Substitutions in a minibinder against an HPr family phosphocarrier protein

The target was an HPr family phosphocarrier protein from Eubacteriales.

Target sequence: MFNIPITITNQKEIMDVFEIFTKFPHETIMIKNGDIAIDGHSIMGFFSLDINKPVELVLNSEPTESFTNALSKYMVAA

Starting binder sequence: MKKYTLDEILEEVAKVTPDPLMLKGLRNLATFLIEEKPEDFEVYDYPYFNTGKREGYRIKSVKYDPEDKSYVFEIEAEGKSLKFKLKNGVFSIL

The predicted pose of the binder on its target:
């Protein structure tokens, strides 16, 4: 299980991240946001996110370089 | 054609799917569309593709119609469906 914290600052960025995930339809992605967990490929789940709470991606397998590169703008620097 | 507010159209959606998380997401999406008015907007939410769960709930699509300048919503869950549009901040059932 691989956890990737990300930052989303507004509703427009929600759509940008969702569109990135549509390019990886075979990746199993769960999003943890406070007390809820949603499917990373669900548009209704994305719009239910509270951007004032931490957003963390949870993958079943190690993220690929293409996935990481696509999300680099939103990844929290260590 | 009967006109609905956001609260009223969500009451109709709740008859198809009473899931609170879904209703929250739909409210936020509709609010986004009212405020940002993207002209090239098309999204799909398939249960088979998105969740791996075998529930009959999903949003089939939300699409911008450039000729009507409206957003068409198709909601499907458990053999029930609702199609409606958002134009100029008001909703109409199709």

All the structures and binding outcomes here came from computation, and none was measured.

Round 1. The starting binder, our first working design, had Gly25 changed to Ser, Leu29 to Ser, Val43 to Ile and Asn50 to Tyr. In its second helix, Leu29 had rested on target Met44 and Phe47, which Gly25 grazed. Val43 had met target Ile43, and Asn50 had no regular partner. The complex was predicted to be far looser than with the working design. No reliable pose emerged, but trading leucine for small, polar serine may have cost hydrophobic packing.

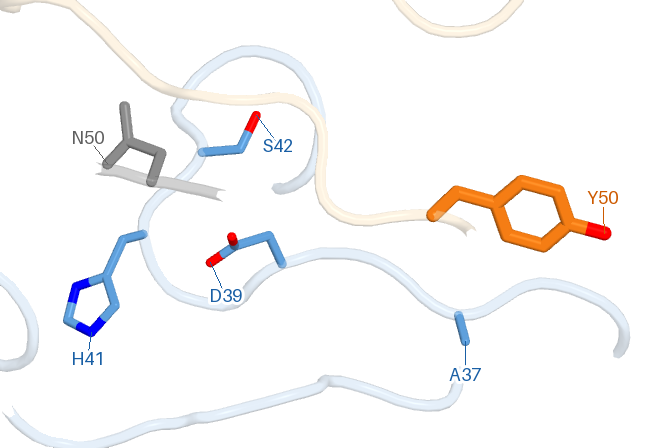
Asn50 to Tyr, overlaid on the earlier pose near target Asp39 and His41, with the old side chain gray, the new one orange and target residues blue. Dashes in these pictures mark polar contacts in a single prediction; the text goes by what most predictions agree on, which may be fewer bonds.

Round 2. Binder Thr17 went to Ile and Gly25 to Ala. Thr17, in a loop, had made no lasting contact, while Gly25 had brushed target Met44, Phe47 and Ser48. The pair made predicted binding little different, and was not kept. Alanine settled against all three residues, but the pose moved and binder Lys24 lost its packing and hydrogen bond with target Ser48. Gain and loss perhaps cancelled.

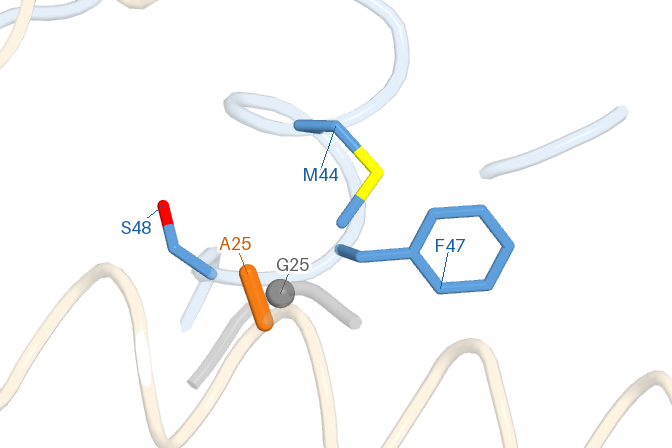
Gly25 to Ala, beside target Met44, Phe47 and Ser48.

Round 3. The substitutions were Leu21 to Phe, Tyr44 to Trp, Phe49 to Glu and Asn50 to Tyr. Only two had held steady contacts: Leu21 with target Ile36 and Ser48, and Phe49 with target His41. Carrying these changes, the binder was expected to bind worse than the working design. It could not be placed with confidence, so the cause stayed unclear.

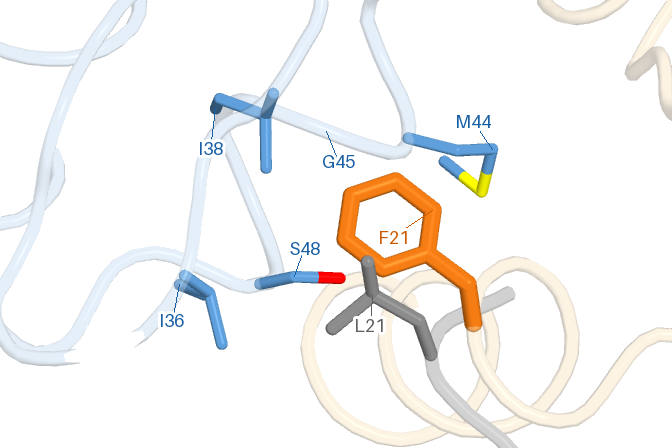
Leu21 to Phe, near target Ile36, Ile38 and Ser48.

Round 4. Binder Asn28 went to Val and Phe41 to Lys. Asn28, in the second helix, had leaned on target Phe47 and hydrogen-bonded to its backbone, while the loop residue Phe41 had covered target Met15. The variant showed much poorer predicted binding. With no trustworthy pose, I could only infer why: valine's side chain cannot make that bond, and charged lysine is a poor partner for methionine.

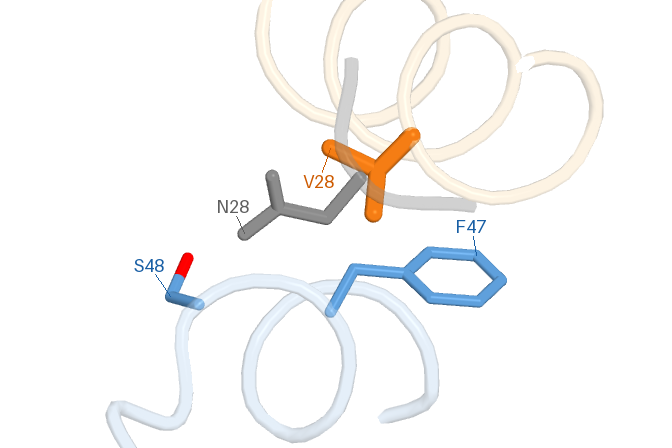
Asn28 to Val, beside target Phe47 and Ser48.

Round 5. Next came Asp45 to Gly and Tyr57 to His. Asp45, in the binder's first strand, had hydrogen-bonded to target Ser42 and the backbone of target Met44, while Tyr57 had no consistent contact. As I read the prediction, this was a loss for binding. The pose was uncertain, but glycine has no side chain to supply those bonds, which plausibly mattered.

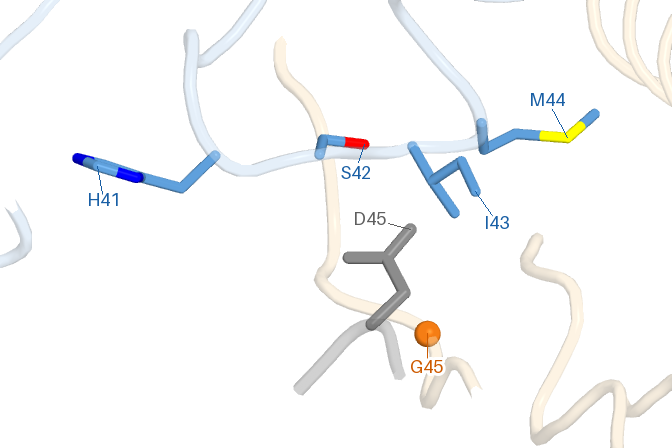
Asp45 to Gly, near target Ser42, Ile43 and Met44.

Round 6. Binder Phe41 went to Ile, Asp45 to Glu, Asn50 to Ile and Ile59 to Met. On the target, Phe41 had touched Met15, Asp45 had bonded to Ser42 and Met44, and Ile59, from the second strand, had touched Met44. Asn50 had been unengaged. The modelled complex was far tighter, and this became the working design. In a shifted pose, Glu45 lay against target Ser42 and hydrogen-bonded to the backbone of target Ile43, and Met59 spanned target Ile43 and Met44. Ile41 kept target Met15, and Ile50 grazed target Pro25. Binder Leu29 and Val43 gained target Ile43 and Phe18, respectively. The longer glutamate and flexible methionine may have seated the binder better against this target helix, though no substitution was tested alone.

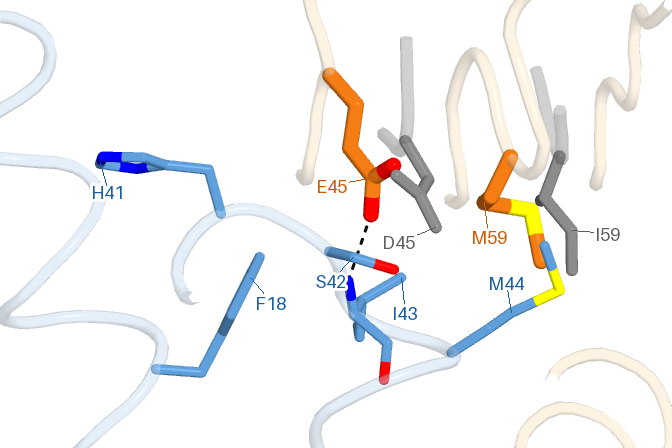
Asp45 to Glu and Ile59 to Met, near target Ser42, Ile43 and Met44.

Round 7. The substitutions were Ile41 to His, Glu45 to Trp, Phe49 to Gln and Arg58 to Tyr. Ile41 had touched target Met15, Glu45 had held target Ser42 and Ile43, Arg58 had skimmed target Met44, and Phe49 by now had no partner. Together they made computed binding weaker. The pose moved, and none of the new residues kept a steady contact. Losing both the hydrophobic contact and the glutamate's hydrogen bond probably contributed.

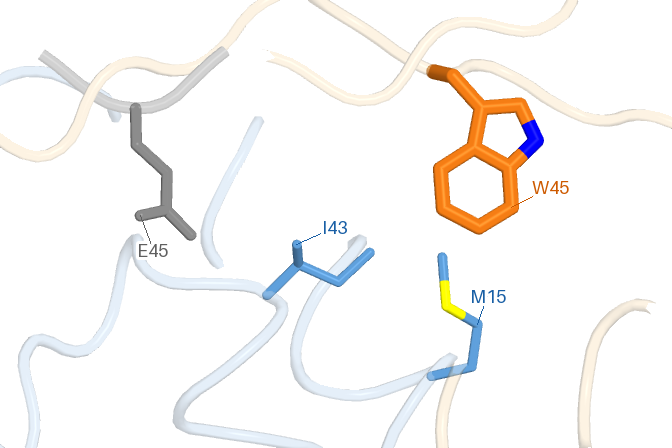
Glu45 to Trp, with the old binder overlaid on the new pose, near target Met15 and Ile43.

Round 8. Binder Leu26 went to Phe, Leu29 to Tyr, Glu45 to Asp and Ile50 to Phe. On the target, Leu26 had met Met44, Leu29 Ile43 and Phe47, and Glu45 Ser42 and Ile43, while Ile50 had grazed Pro25. So altered, the binder was predicted to bind worse than the working design. The helix's new rings maintained packing, and Phe50 made a backbone-to-backbone hydrogen bond with target Ala37. However, Asp45 lacked the glutamate's bond and binder Ile41 left target Met15, losses that apparently outweighed the gains.

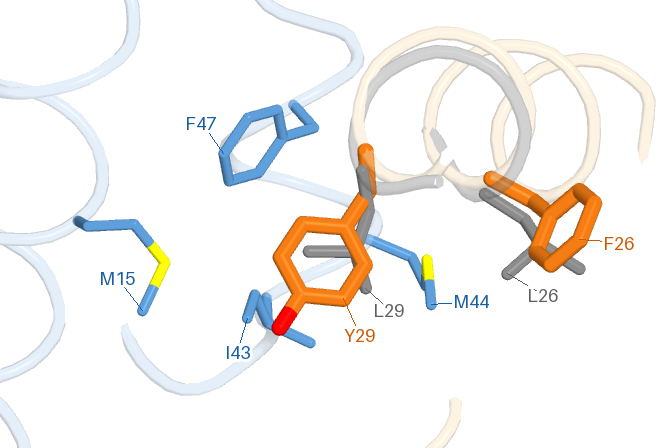
Leu29 to Tyr and Leu26 to Phe, near target Ile43, Met44 and Phe47.

Round 9. Binder Phe49 went to Ser and Val62 to Leu. Phe49, in a loop, had lacked a stable contact, and Val62, in the second strand, had just reached target Ile43. The variant showed better predicted binding and became the working design. Ser49 brushed target Asp39, and Leu62 still only skimmed target Ile43. Such faint contacts did not explain the gain.

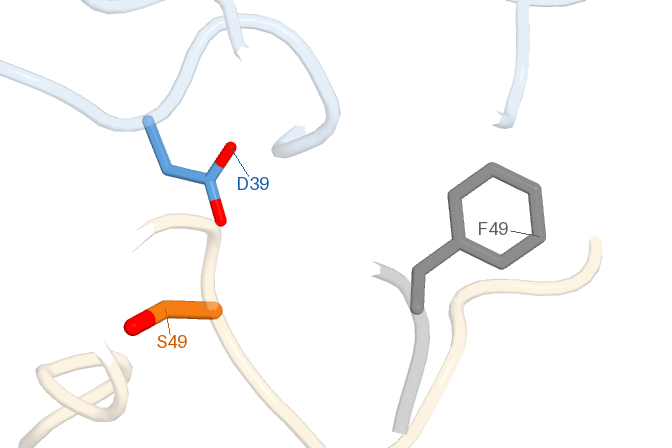
Phe49 to Ser, with the old binder overlaid on the new pose, near target Asp39.

Round 10. The substitutions were Leu10 to Ile, Val16 to Leu, Tyr48 to Ser and Val72 to Leu. Only the loop residue Tyr48 had reached the target, lightly, at Asp39. To my eye, the prediction was a gain for binding, and all four entered the working design. The binder's new Ser48 hydrogen-bonded to target Asp39, although binder Arg54 lost its salt bridge there and binder Lys24 lost its hold on target Ser48. A compact hydroxyl side chain may have suited the carboxylate, but the other three substitutions, still without steady contacts, could have helped through the fold.

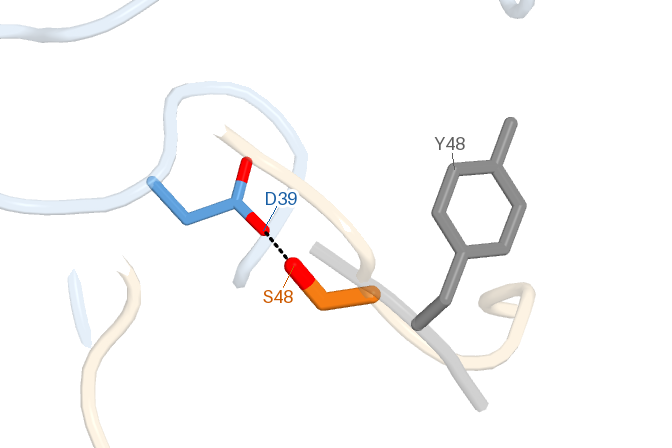
Tyr48 to Ser, beside target Asp39.

Round 11. Binder Leu21 went to Phe, Asn28 to His, Glu45 to Asp and Arg54 to Glu. Their target partners had been Ile36 and Ser48 for Leu21, Phe47 for Asn28, and Ser42 and Ile43 for Glu45. Arg54, in a loop, had lain on target Ile38 and hydrogen-bonded to the backbone of target Ala37. The complex was expected to be looser than with the working design. The first three positions kept their contacts and others appeared, but Glu54 disengaged. I suspected the charge reversal, close to the acidic target Asp39.

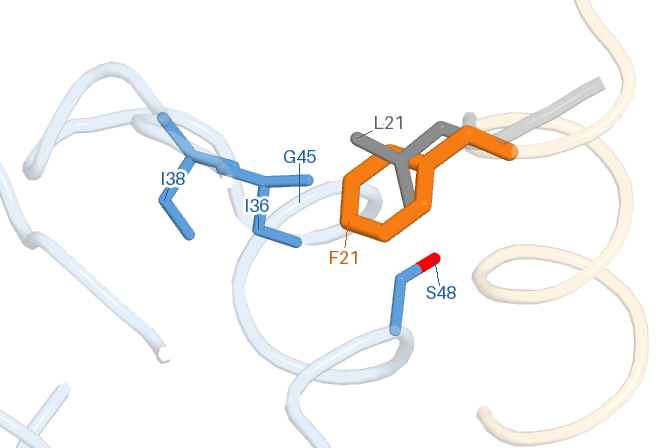
Leu21 to Phe, near target Ile36, Ile38, Gly45 and Ser48.

Round 12. Next came Glu45 to Asp, Ile50 to Gly, Thr51 to Asn and Met59 to Leu. Ile50 had by now nestled against target Thr28, Met30 and Asp39. Glu45 and Met59 had between them covered target Ser42, Ile43 and Met44, and Thr51 had no partner. These changes made modelled binding much weaker. Leu59 preserved the methionine's contacts and Asp45 bonded to the backbone of target Ser42, but Gly50 and Asn51 held nothing. Removing the isoleucine likely uncovered that patch and loosened the loop.

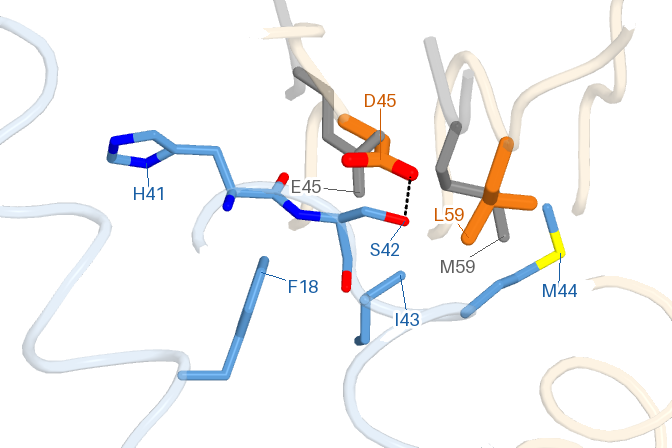
Glu45 to Asp and Met59 to Leu, near target Ser42, Ile43 and Met44.

Round 13. Binder Leu23 went to Ile, Leu29 to Asn, Glu45 to Arg and Met59 to Leu. Leu23 had grazed target Met44, and the other three had all converged on target Ile43 and its surroundings. With these substitutions, the binder was computed to bind far worse than the working design. No dependable pose was found. Polar asparagine on a hydrophobic patch and arginine replacing a hydrogen-bond acceptor were both plausible causes.

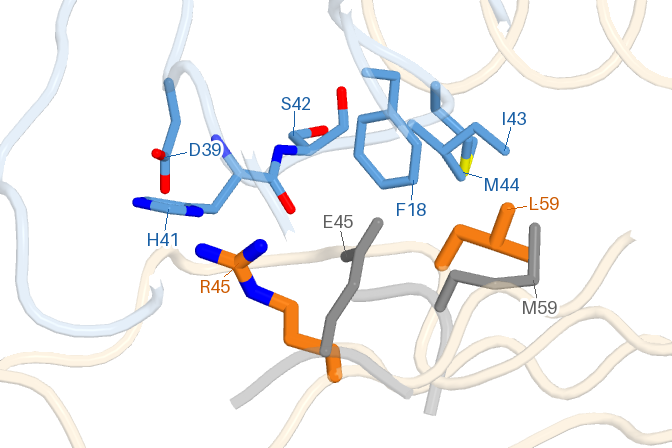
Glu45 to Arg and Met59 to Leu, overlaid on the earlier pose near target Ser42, Ile43 and Met44.

Round 14. The substitutions were Leu21 to Tyr, Lys24 to Asn, Val43 to Ile and Glu45 to Gln. On the target, Leu21 had touched Ile36 and Ser48, Lys24 had brushed Ser48, Val43 had met Phe18, and Glu45 had held Ser42 and Ile43. The variant showed far poorer predicted binding. The first three positions retained their partners, with Tyr21 adding target Ile38, but Gln45 came away. Binder Ile41 also lost target Met15, and binder Ser48 its bond to target Asp39. Since glutamine is about glutamate's size, the charge may have mattered.

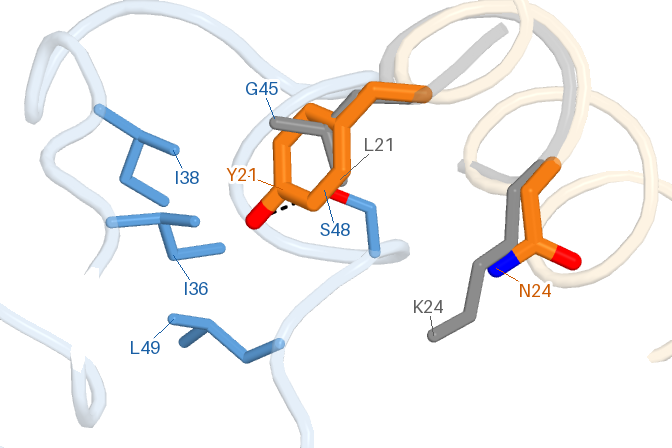
Leu21 to Tyr and Lys24 to Asn, near target Ile36, Ile38 and Ser48.

Round 15. Binder Leu26 went to Tyr and Leu29 to Val. Leu26 had rested on target Met44, and Leu29 on target Ile43 and Phe47. The way I saw it, this was a large predicted loss for binding. Both positions kept those partners and binder Lys24 regained target Ser48, but binder Met22 lost target Gly45 and binder Tyr57 lost target Met44. The altered shapes may have disturbed neighbouring packing, and valine is less at home in a helix.

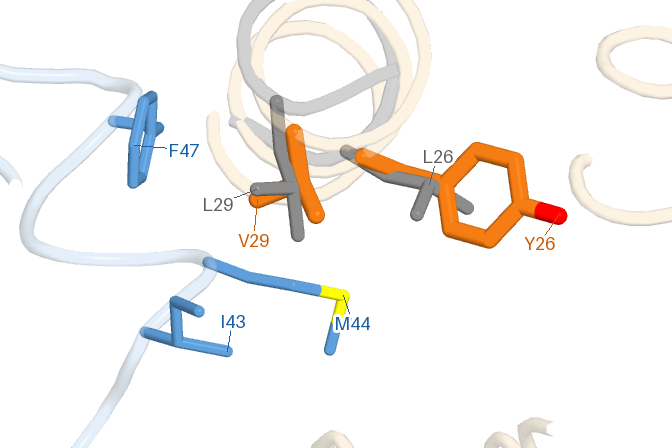
Leu29 to Val and Leu26 to Tyr, near target Ile43, Met44 and Phe47.

Round 16. Binder Leu29 went to Met and Ile41 to Asn. Leu29 had contacted target Ile43 and Phe47, and Ile41 target Met15. The predicted complex was far looser than with the working design. Met29 kept the leucine's partners, but neither Asn41 nor binder Phe32 held target Met15. This suggested a need for hydrophobic cover there, consistent with the earlier lysine and histidine variants.

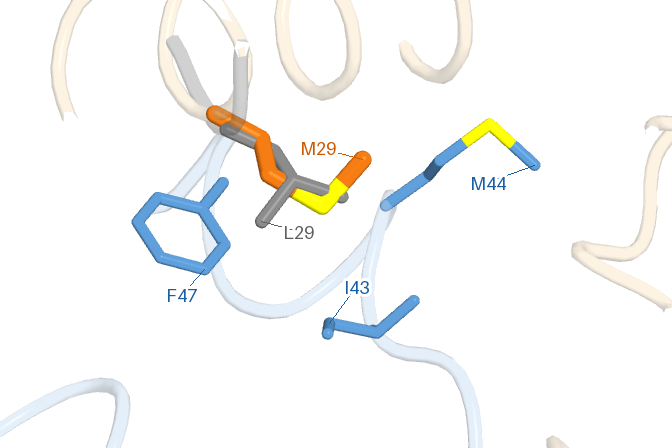
Leu29 to Met, beside target Ile43, Met44 and Phe47.

The best design overall was the working design from round 10, predicted to bind far better than the start. It carried Leu10 to Ile, Val16 to Leu, Phe41 to Ile, Asp45 to Glu, Tyr48 to Ser, Phe49 to Ser, Asn50 to Ile, Ile59 to Met, Val62 to Leu and Val72 to Leu.

Final binder sequence: MKKYTLDEIIEEVAKLTPDPLMLKGLRNLATFLIEEKPEDIEVYEYPSSITGKREGYRMKSLKYDPEDKSYLFEIEAEGKSLKFKLKNGVFSIL

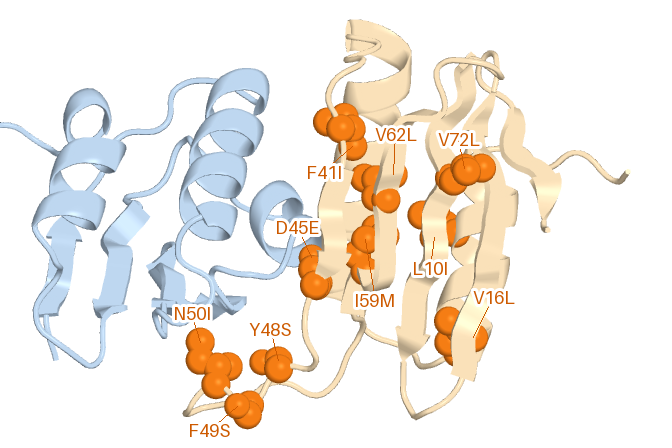
The whole final complex, with the target pale blue, the binder pale orange and side chains that differ from the start as orange spheres.

So what did this target want? The predictions favored hydrophobic cover for target Met15, Phe18, Ile43, Met44 and Phe47, supplied by binder Leu26, Leu29, Phe32, Ile41, Val43 and Met59, with binder Leu21 on target Ile36 and binder Ile50 on target Thr28 and Met30. Around that packing, they favored hydrogen bonds from binder Glu45, Asn28 and Arg54 to the target backbone, and from a small serine at binder position 48 to target Asp39. Because substitutions always came in groups, the warnings remained inferences. On the binder, the predictions argued against polar residues at 41, replacing the leucines at 26 and 29, glycine at 50, an acid at 54, and shortening, neutralizing or reversing the charge of the glutamate at 45.